# An antibody Fv against a TonB family protein from Accumulibacter

One arginine stands out on this TonB family protein from Accumulibacter sp., because both chains of the starting Fv form salt bridges to it. It sits on a helix that also exposes other arginines and a small hydrophobic patch.

Target: MYGGAAAREVDAADSRSGAATPGTAISADDLRQYRVDLAIASRRFKRYPVLARERGWEGRVEVAVTVSAWQPRPQLSLFRSSGHAALDQQAVAMLEQASASTALPAGLKGRDFRLLLPVDFMLDDDR

Starting design: VH: EVQLVESGGGLVQPGGSLRLSCAASGYTKSFSEMNWVRQAPGKGLEWVGWIDENNGGTTYAADFKRRFTFSLDTSKSTAYLQMNSLRAEDTAVYYCAKLTFKNSPSKKWIIVWGQGTLVTVSS VL: DIQLTQSPSSLSASVGDRVTITCSASQDVMEIFNWYQQKPGKAPKVLIYFASFKSSGVPSRFSGSGSGTDFTLTISSLQPEDFATYYCQQLFSYLDTFGQGTKVEIK

Co-folded model of the target and the binder:
Amino acid sequence: MYGGAAAREVDAADSRSGAATPGTAISADDLRQYRVDLAIASRRFKRYPVLARERGWEGRVEVAVTVSAWQPRPQLSLFRSSGHAALDQQAVAMLEQASASTALPAGLKGRDFRLLLPVDFMLDDDR
Amino acid sequence: EVQLVESGGGLVQPGGSLRLSCAASGYTKSFSEMNWVRQAPGKGLEWVGWIDENNGGTTYAADFKRRFTFSLDTSKSTAYLQMNSLRAEDTAVYYCAKLTFKNSPSKKWIIVWGQGTLVTVSS
Amino acid sequence: DIQLTQSPSSLSASVGDRVTITCSASQDVMEIFNWYQQKPGKAPKVLIYFASFKSSGVPSRFSGSGSGTDFTLTISSLQPEDFATYYCQQLFSYLDTFGQGTKVEIK
Repeated sequence: MYGGAAAREVDAADSRSGAATPGTAISADDLRQYRVDLAIASRRFKRYPVLARERGWEGRVEVAVTVSAWQPRPQLSLFRSSGHAALDQQAVAMLEQASASTALPAGLKGRDFRLLLPVDFMLDDDR
Repeated sequence: EVQLVESGGGLVQPGGSLRLSCAASGYTKSFSEMNWVRQAPGKGLEWVGWIDENNGGTTYAADFKRRFTFSLDTSKSTAYLQMNSLRAEDTAVYYCAKLTFKNSPSKKWIIVWGQGTLVTVSS
Repeated sequence: DIQLTQSPSSLSASVGDRVTITCSASQDVMEIFNWYQQKPGKAPKVLIYFASFKSSGVPSRFSGSGSGTDFTLTISSLQPEDFATYYCQQLFSYLDTFGQGTKVEIK
């Protein structure tokens, strides 16, 4: 199920961070749930930038969501560019807005972790 | 708890117009999307689009964006689908479906479907 | 649009058989992916939320798995009431899409 993919992404992200919190494992289900919650919440903030639509720009942006035990807010940053700054900026902005309205599951509070979320910009219905 | 009831379907001639209603009860407004999905006789499900019940933002599938319009009446907890310039291929059962958070300690996403309303476009 | 291709389009199986339906997405959709059951004359009913979360009241014989582009719905022991058409849906994209459906017939 989703736990497999979320667990893999979470496991990969945790292993890339190189420093899991000693003595406690971050729940794969909690990470998966948070990632899903952010992705769904972000849909209502998604806008196709006017310039990108006019120019026919499309692409995938990967956004990093970094959570530190000592910091109250997730930090969002660009992980992989779509090749178009307008799309990159919109993807980061929409997930920033989603993170402000998305609660951390109790099991993730006070933990260090990073998640990657893809955002696709496609113009299939606007051609 | 959350329930959706569509209405407004019926027989209409090609080129005509029809407005469908989707009345909601028992829902919360947090992260709520109202989706429209149709199913032509003997065919699969086809997503028409959605409206954000909080800000009124809309997204339509390409085939529908010039002829179909979503709207809301929040005082009646009702979403509308206005269909114009109807064609025979628009004959289908039209469903509304709501994606929302369950207002509970577990905070789970839920999807609720209405029963559907039949639109028949025929001369 | 993100295309979803279900396999098979239809199948016949005996009561008690293990049934597997697959859905392949043309692009990575994370786990933002649902499975529905629809019986003739009825509205679709969600079976599986977000790749593997079972909806309330769904029998234990149903399970979902997968992430990214390849998703699977499994019925571990087919029952007569599982006669239905099953649809996958992605909700990741700006534009939602459904698979074409898989009709399950019991012999």

Every structure and binding outcome here is computed, not measured. Numbering runs sequentially along each chain. Binder residues are marked heavy or light, and all others, including that arginine, Arg43, are the target's. Each candidate is compared with the baseline, the best design so far.

## 1. Heavy p.Phe101Trp

Heavy Phe101, in CDR-H3, only grazes Asp37. The predicted outcome of p.Phe101Trp is no real change in binding. The pose shifts and the larger ring finds no steady partner, so extra bulk seems to offer little here. The baseline stays.

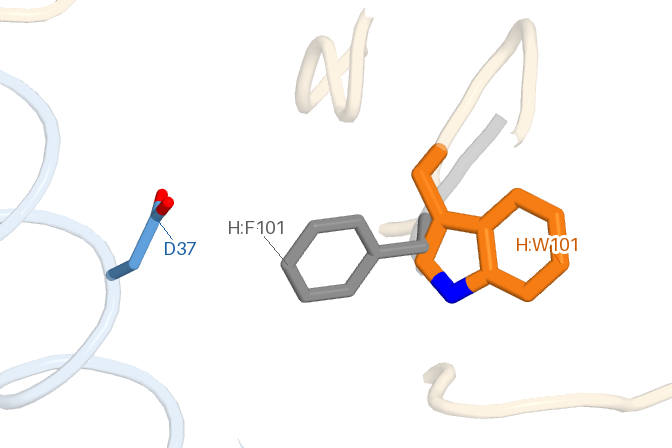
Heavy p.Phe101Trp near Asp37, with the old side chain gray, the new one orange and target residues blue. These views use one predicted model apiece and draw its polar contacts as dashes; the description keeps to bonds found in a majority of the models.

## 2. Light p.Ile32Asn

Light Ile32, in CDR-L1, rests on the hydrophobic patch of Val36, Ala39 and Ile40. The p.Ile32Asn substitution sharply reduces predicted affinity and is dropped. No reliable pose emerges, probably because these side chains offer a polar amide no hydrogen bonds to repay the water it must shed.

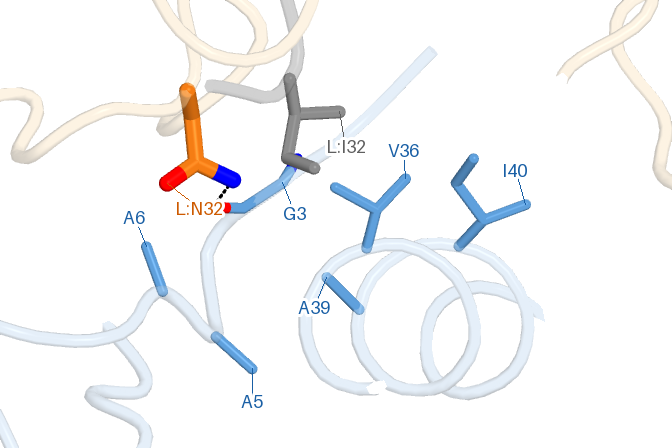
Light p.Ile32Asn with Val36, Ala39 and Ile40.

## 3. Light p.Phe53Ser

Light Phe53, in CDR-L2, lies against Arg32. With p.Phe53Ser, modelled affinity rises, and the candidate becomes the baseline. The serine scarcely reaches Arg32, and the pose shifts. Removing the ring may let the Fv settle better, but the contacts alone do not explain the gain.

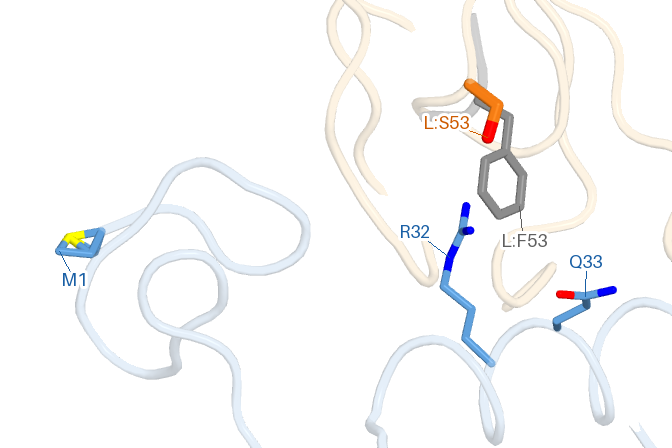
Light p.Phe53Ser with Arg32 and Gln33.

## 4. Light p.Asp96Tyr

Light Asp96, in CDR-L3, forms one of the salt bridges to Arg43. With p.Asp96Tyr, the modelled association deteriorates, and the aspartate stays. Tyrosine lies against Arg43 and hydrogen-bonds to it in a shifted pose, but a neutral ring is apparently a poor substitute for the negative charge.

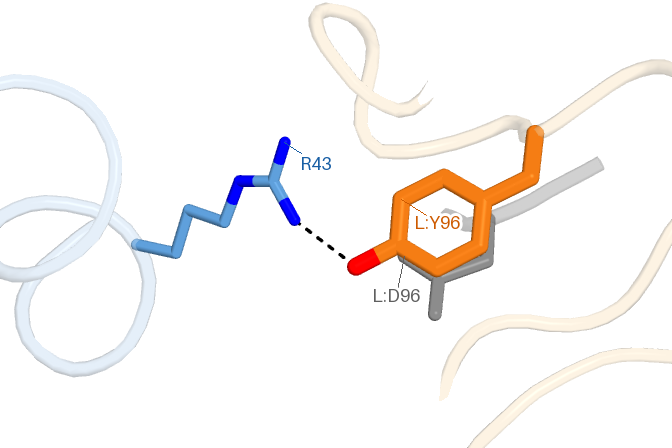
Light p.Asp96Tyr with Arg43.

## 5. Heavy p.Trp50Tyr

Heavy Trp50, in CDR-H2, packs against Arg43 and Arg44. If p.Trp50Tyr is made, the Fv is expected to bind about equally well. Tyrosine only brushes Arg43, but the pose moves and heavy Lys65 gains a salt bridge to Asp124, which may help offset the lost packing. The baseline is unchanged.

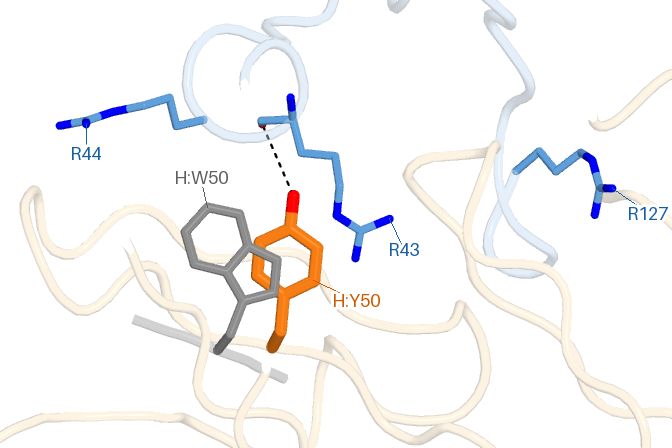
Heavy p.Trp50Tyr with Arg43, Arg44 and Arg127.

## 6. Heavy p.Gly57Lys

Heavy Gly57, in CDR-H2, makes no lasting target contact. The predicted outcome of p.Gly57Lys is a gain in binding, and it is carried forward. The lysine lies against Arg44, while heavy Ala62 now meets Arg127 and light Tyr94 hydrogen-bonds to Asp126. Since lysine and arginine are both positive, added contact is a likelier explanation than charge.

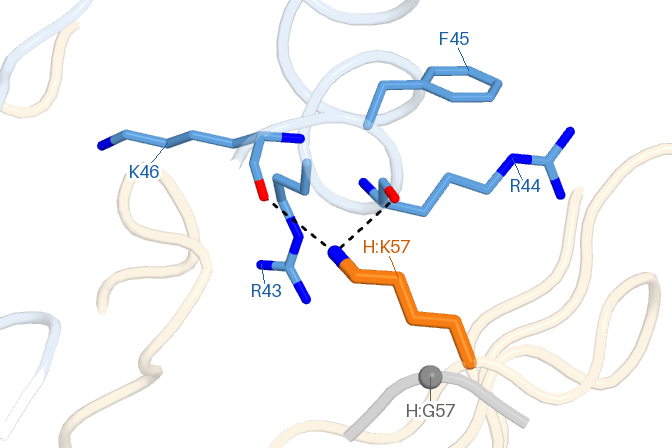
Heavy p.Gly57Lys with Arg43, Arg44, Phe45 and Lys46.

## 7. Heavy p.Asn54Glu

Heavy Asn54, in the same loop, sits just within reach of Arg44. The p.Asn54Glu substitution enhances predicted affinity and joins the baseline. Glutamate packs against Arg44 and forms a salt bridge with it. That charge pairing plausibly outweighs the accompanying loss of contact between light Ile32 and Ile40.

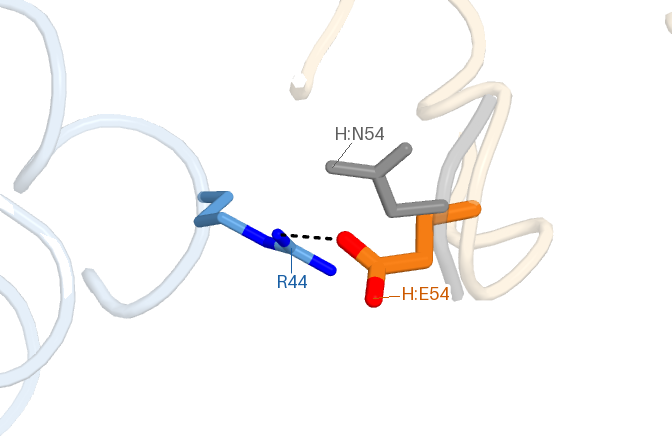
Heavy p.Asn54Glu with Arg44.

## 8. Light p.Phe50Ser

Light Phe50, in CDR-L2, covers Val36 and Ile40. With p.Phe50Ser, computed affinity falls, so the baseline stands. Serine still touches Val36 and hydrogen-bonds to Gln33 and, through backbone, to Arg32, but it gives up Ile40. The pose also shifts, costing heavy Trp50 its contact with Arg43. In this background, the new contacts seem not to repay those losses.

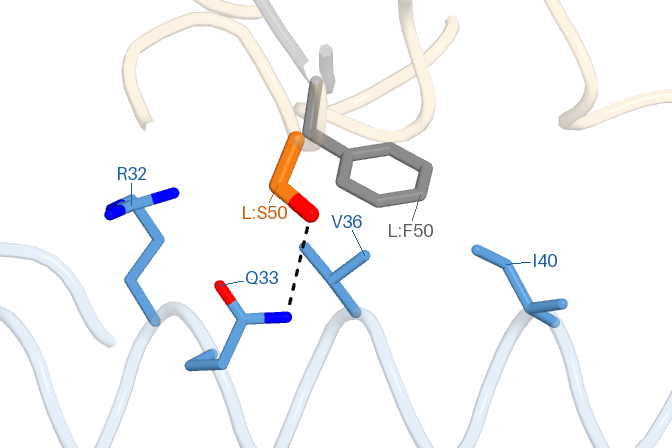
Light p.Phe50Ser with Arg32, Gln33, Val36 and Ile40.

## 9. Light p.Met30Lys

Light Met30, in CDR-L1, spans Arg35 on the helix and Pro118 on a strand. With p.Met30Lys, the modelled association deteriorates badly, and the mutation is discarded. Lysine keeps Pro118 but loses Arg35, probably because its charge is repelled where a neutral chain could pack.

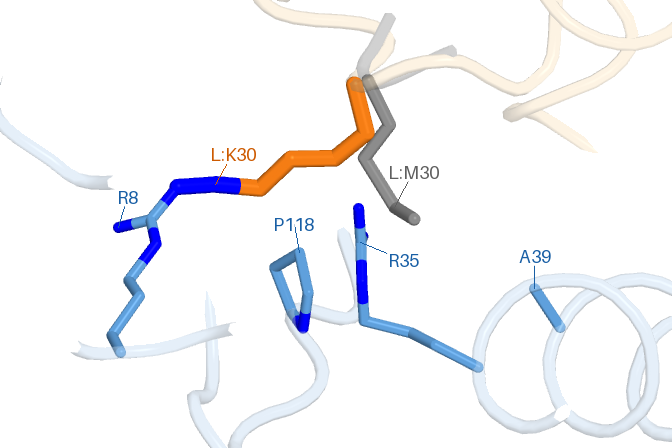
Light p.Met30Lys with Arg35, Ala39 and Pro118.

## 10. Heavy p.Asn55Asp and light p.Ser53Asn/p.Ser93Phe/p.Asp96Gly

Heavy Asn55 grazes Arg44, and light Ser53 grazes Arg32. Light Ser93 holds Arg43 through a backbone hydrogen bond, and light Asp96 through its salt bridge. If all four mutations are made, the Fv is predicted to bind far worse, so none is kept. The complex has no dependable pose. Disturbing two partners of Arg43 is a plausible cause, though no single mutation can be blamed.

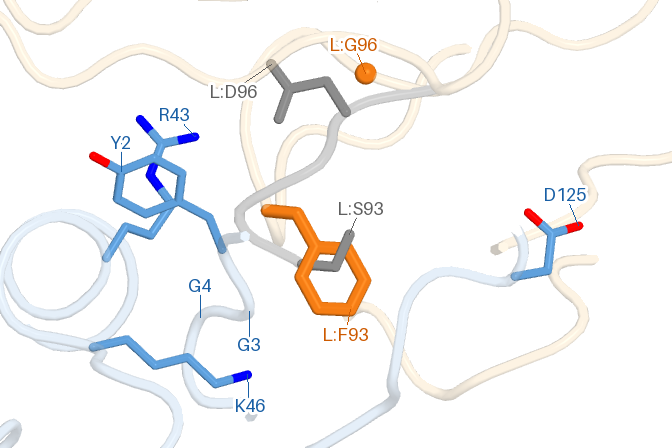
Light p.Ser93Phe/p.Asp96Gly with Arg43, Lys46 and Asp125.

## 11. Light p.Ile32Asn

In the current baseline, light Ile32 touches Val36 and Ala39. The predicted outcome of p.Ile32Asn is again a large loss of binding, and isoleucine stays. Once more no reliable pose forms, suggesting that the gains elsewhere cannot make up for a polar group on this patch.

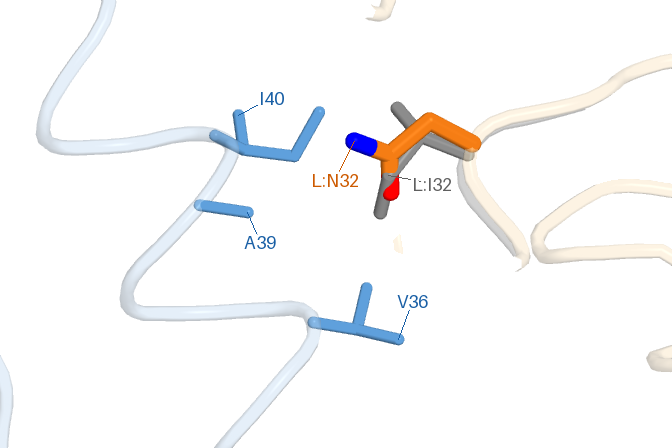
Light p.Ile32Asn laid onto the baseline's pose, with Val36, Ala39 and Ile40.

## 12. Light p.Asp28Gln/p.Phe50Ile/p.Tyr94Asp/p.Asp96Trp

Light Asp28 forms a salt bridge with Arg60, and light Asp96 with Arg43. Light Phe50 covers Val36 and Ile40, while light Tyr94 leans on Lys46. Together the substitutions reduce predicted affinity and are set aside.

Light Asp94 gains a salt bridge to Lys46, but both original bridges vanish, and light Ile50 does not reach Ile40. Trading two charge pairs for one may explain the decline, although the effects cannot be separated.

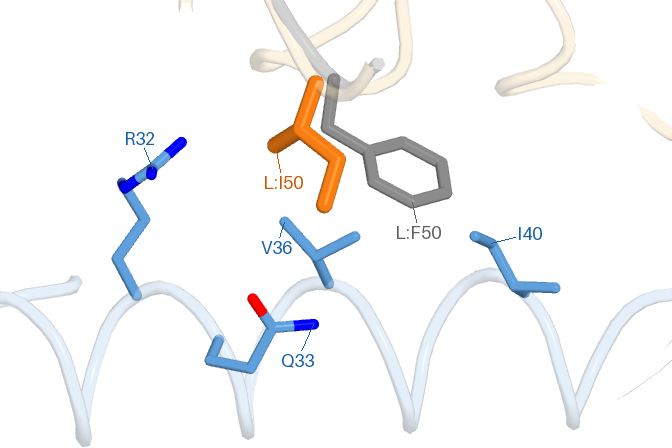
Light p.Phe50Ile with Arg32, Gln33, Val36 and Ile40.

## 13. Heavy p.Glu54Asp

Heavy Glu54 both packs on Arg44 and pairs with its charge. With p.Glu54Asp, modelled affinity holds roughly steady, and glutamate remains in the baseline. The shorter acid loses the packing but keeps the salt bridge, suggesting that charge matters more than length here.

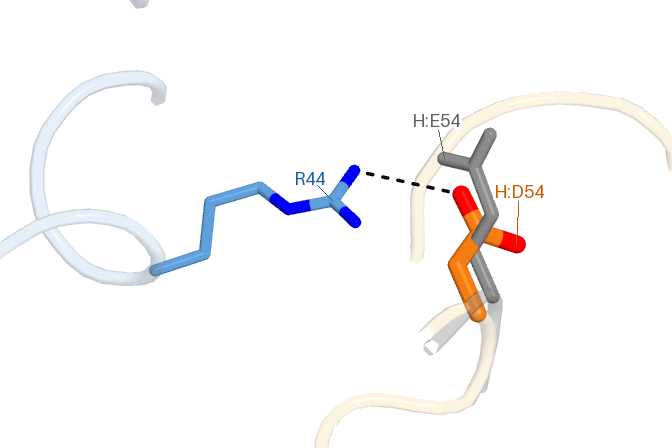
Heavy p.Glu54Asp with Arg44.

## 14. Light p.Met30Ile/p.Ile32Val/p.Phe50Ser/p.Tyr94Ser

Light Met30 touches Arg35 and Pro118, light Ile32 touches Val36 and Ala39, light Phe50 covers Val36 and Ile40, and light Tyr94 meets Lys46. With these mutations, the modelled association improves, and all four are kept.

Light Ile30 preserves both contacts, light Val32 rests on Val36 and Ile40, and light Ser94 only skims Arg43 and Lys46. Light Ser50 touches Val36 and makes a backbone hydrogen bond to Arg32, which also gains a hydrogen bond from light Ser53. No single mutation earns the credit. Since p.Phe50Ser alone lowered predicted affinity, it is either suited to its new neighbours or outweighed by their gains.

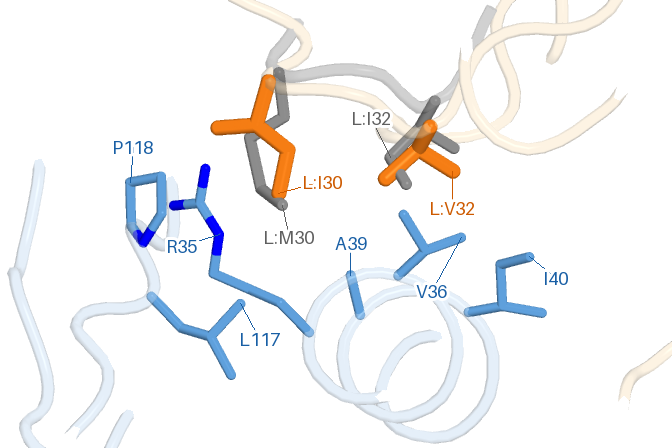
Light p.Met30Ile/p.Ile32Val with Arg35, Val36, Ala39, Ile40 and Pro118.

## The resulting design

Candidate 14 is the best overall, with a confidently modelled interface and far better predicted binding than the start. It carries heavy p.Asn54Glu/p.Gly57Lys and light p.Met30Ile/p.Ile32Val/p.Phe50Ser/p.Phe53Ser/p.Tyr94Ser.

Final design: VH: EVQLVESGGGLVQPGGSLRLSCAASGYTKSFSEMNWVRQAPGKGLEWVGWIDEENGKTTYAADFKRRFTFSLDTSKSTAYLQMNSLRAEDTAVYYCAKLTFKNSPSKKWIIVWGQGTLVTVSS VL: DIQLTQSPSSLSASVGDRVTITCSASQDVIEVFNWYQQKPGKAPKVLIYSASSKSSGVPSRFSGSGSGTDFTLTISSLQPEDFATYYCQQLFSSLDTFGQGTKVEIK

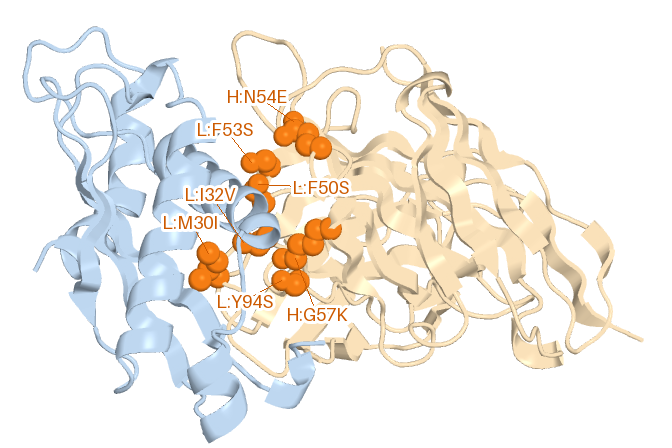
The whole final complex, with the target pale blue, the binder pale orange and side chains that differ from the start as orange spheres.

## What this target wants

The predictions favor acids facing the arginines. Heavy Glu33 and light Asp96 pair with Arg43, heavy Asp52 and Glu54 with Arg44, light Glu31 with Arg35, and light Asp28 with Arg60. Either acid serves at heavy 54, and heavy 57 does better with lysine, which ends up hydrogen-bonded to the Lys46 backbone, than with glycine.

They also favor nonpolar cover for Val36 and Ile40, supplied by light Val32 and heavy Leu99 and Trp109, and a hydrophobic residue at light 30 against Arg35 and Pro118. Near Arg32, serine is preferred to phenylalanine at light 53, while serine at light 50 has support only in combination.

The models argue against asparagine at light 32, lysine at light 30 and giving up the acid at light 96, whose every replacement, alone or combined, comes with weaker predicted binding.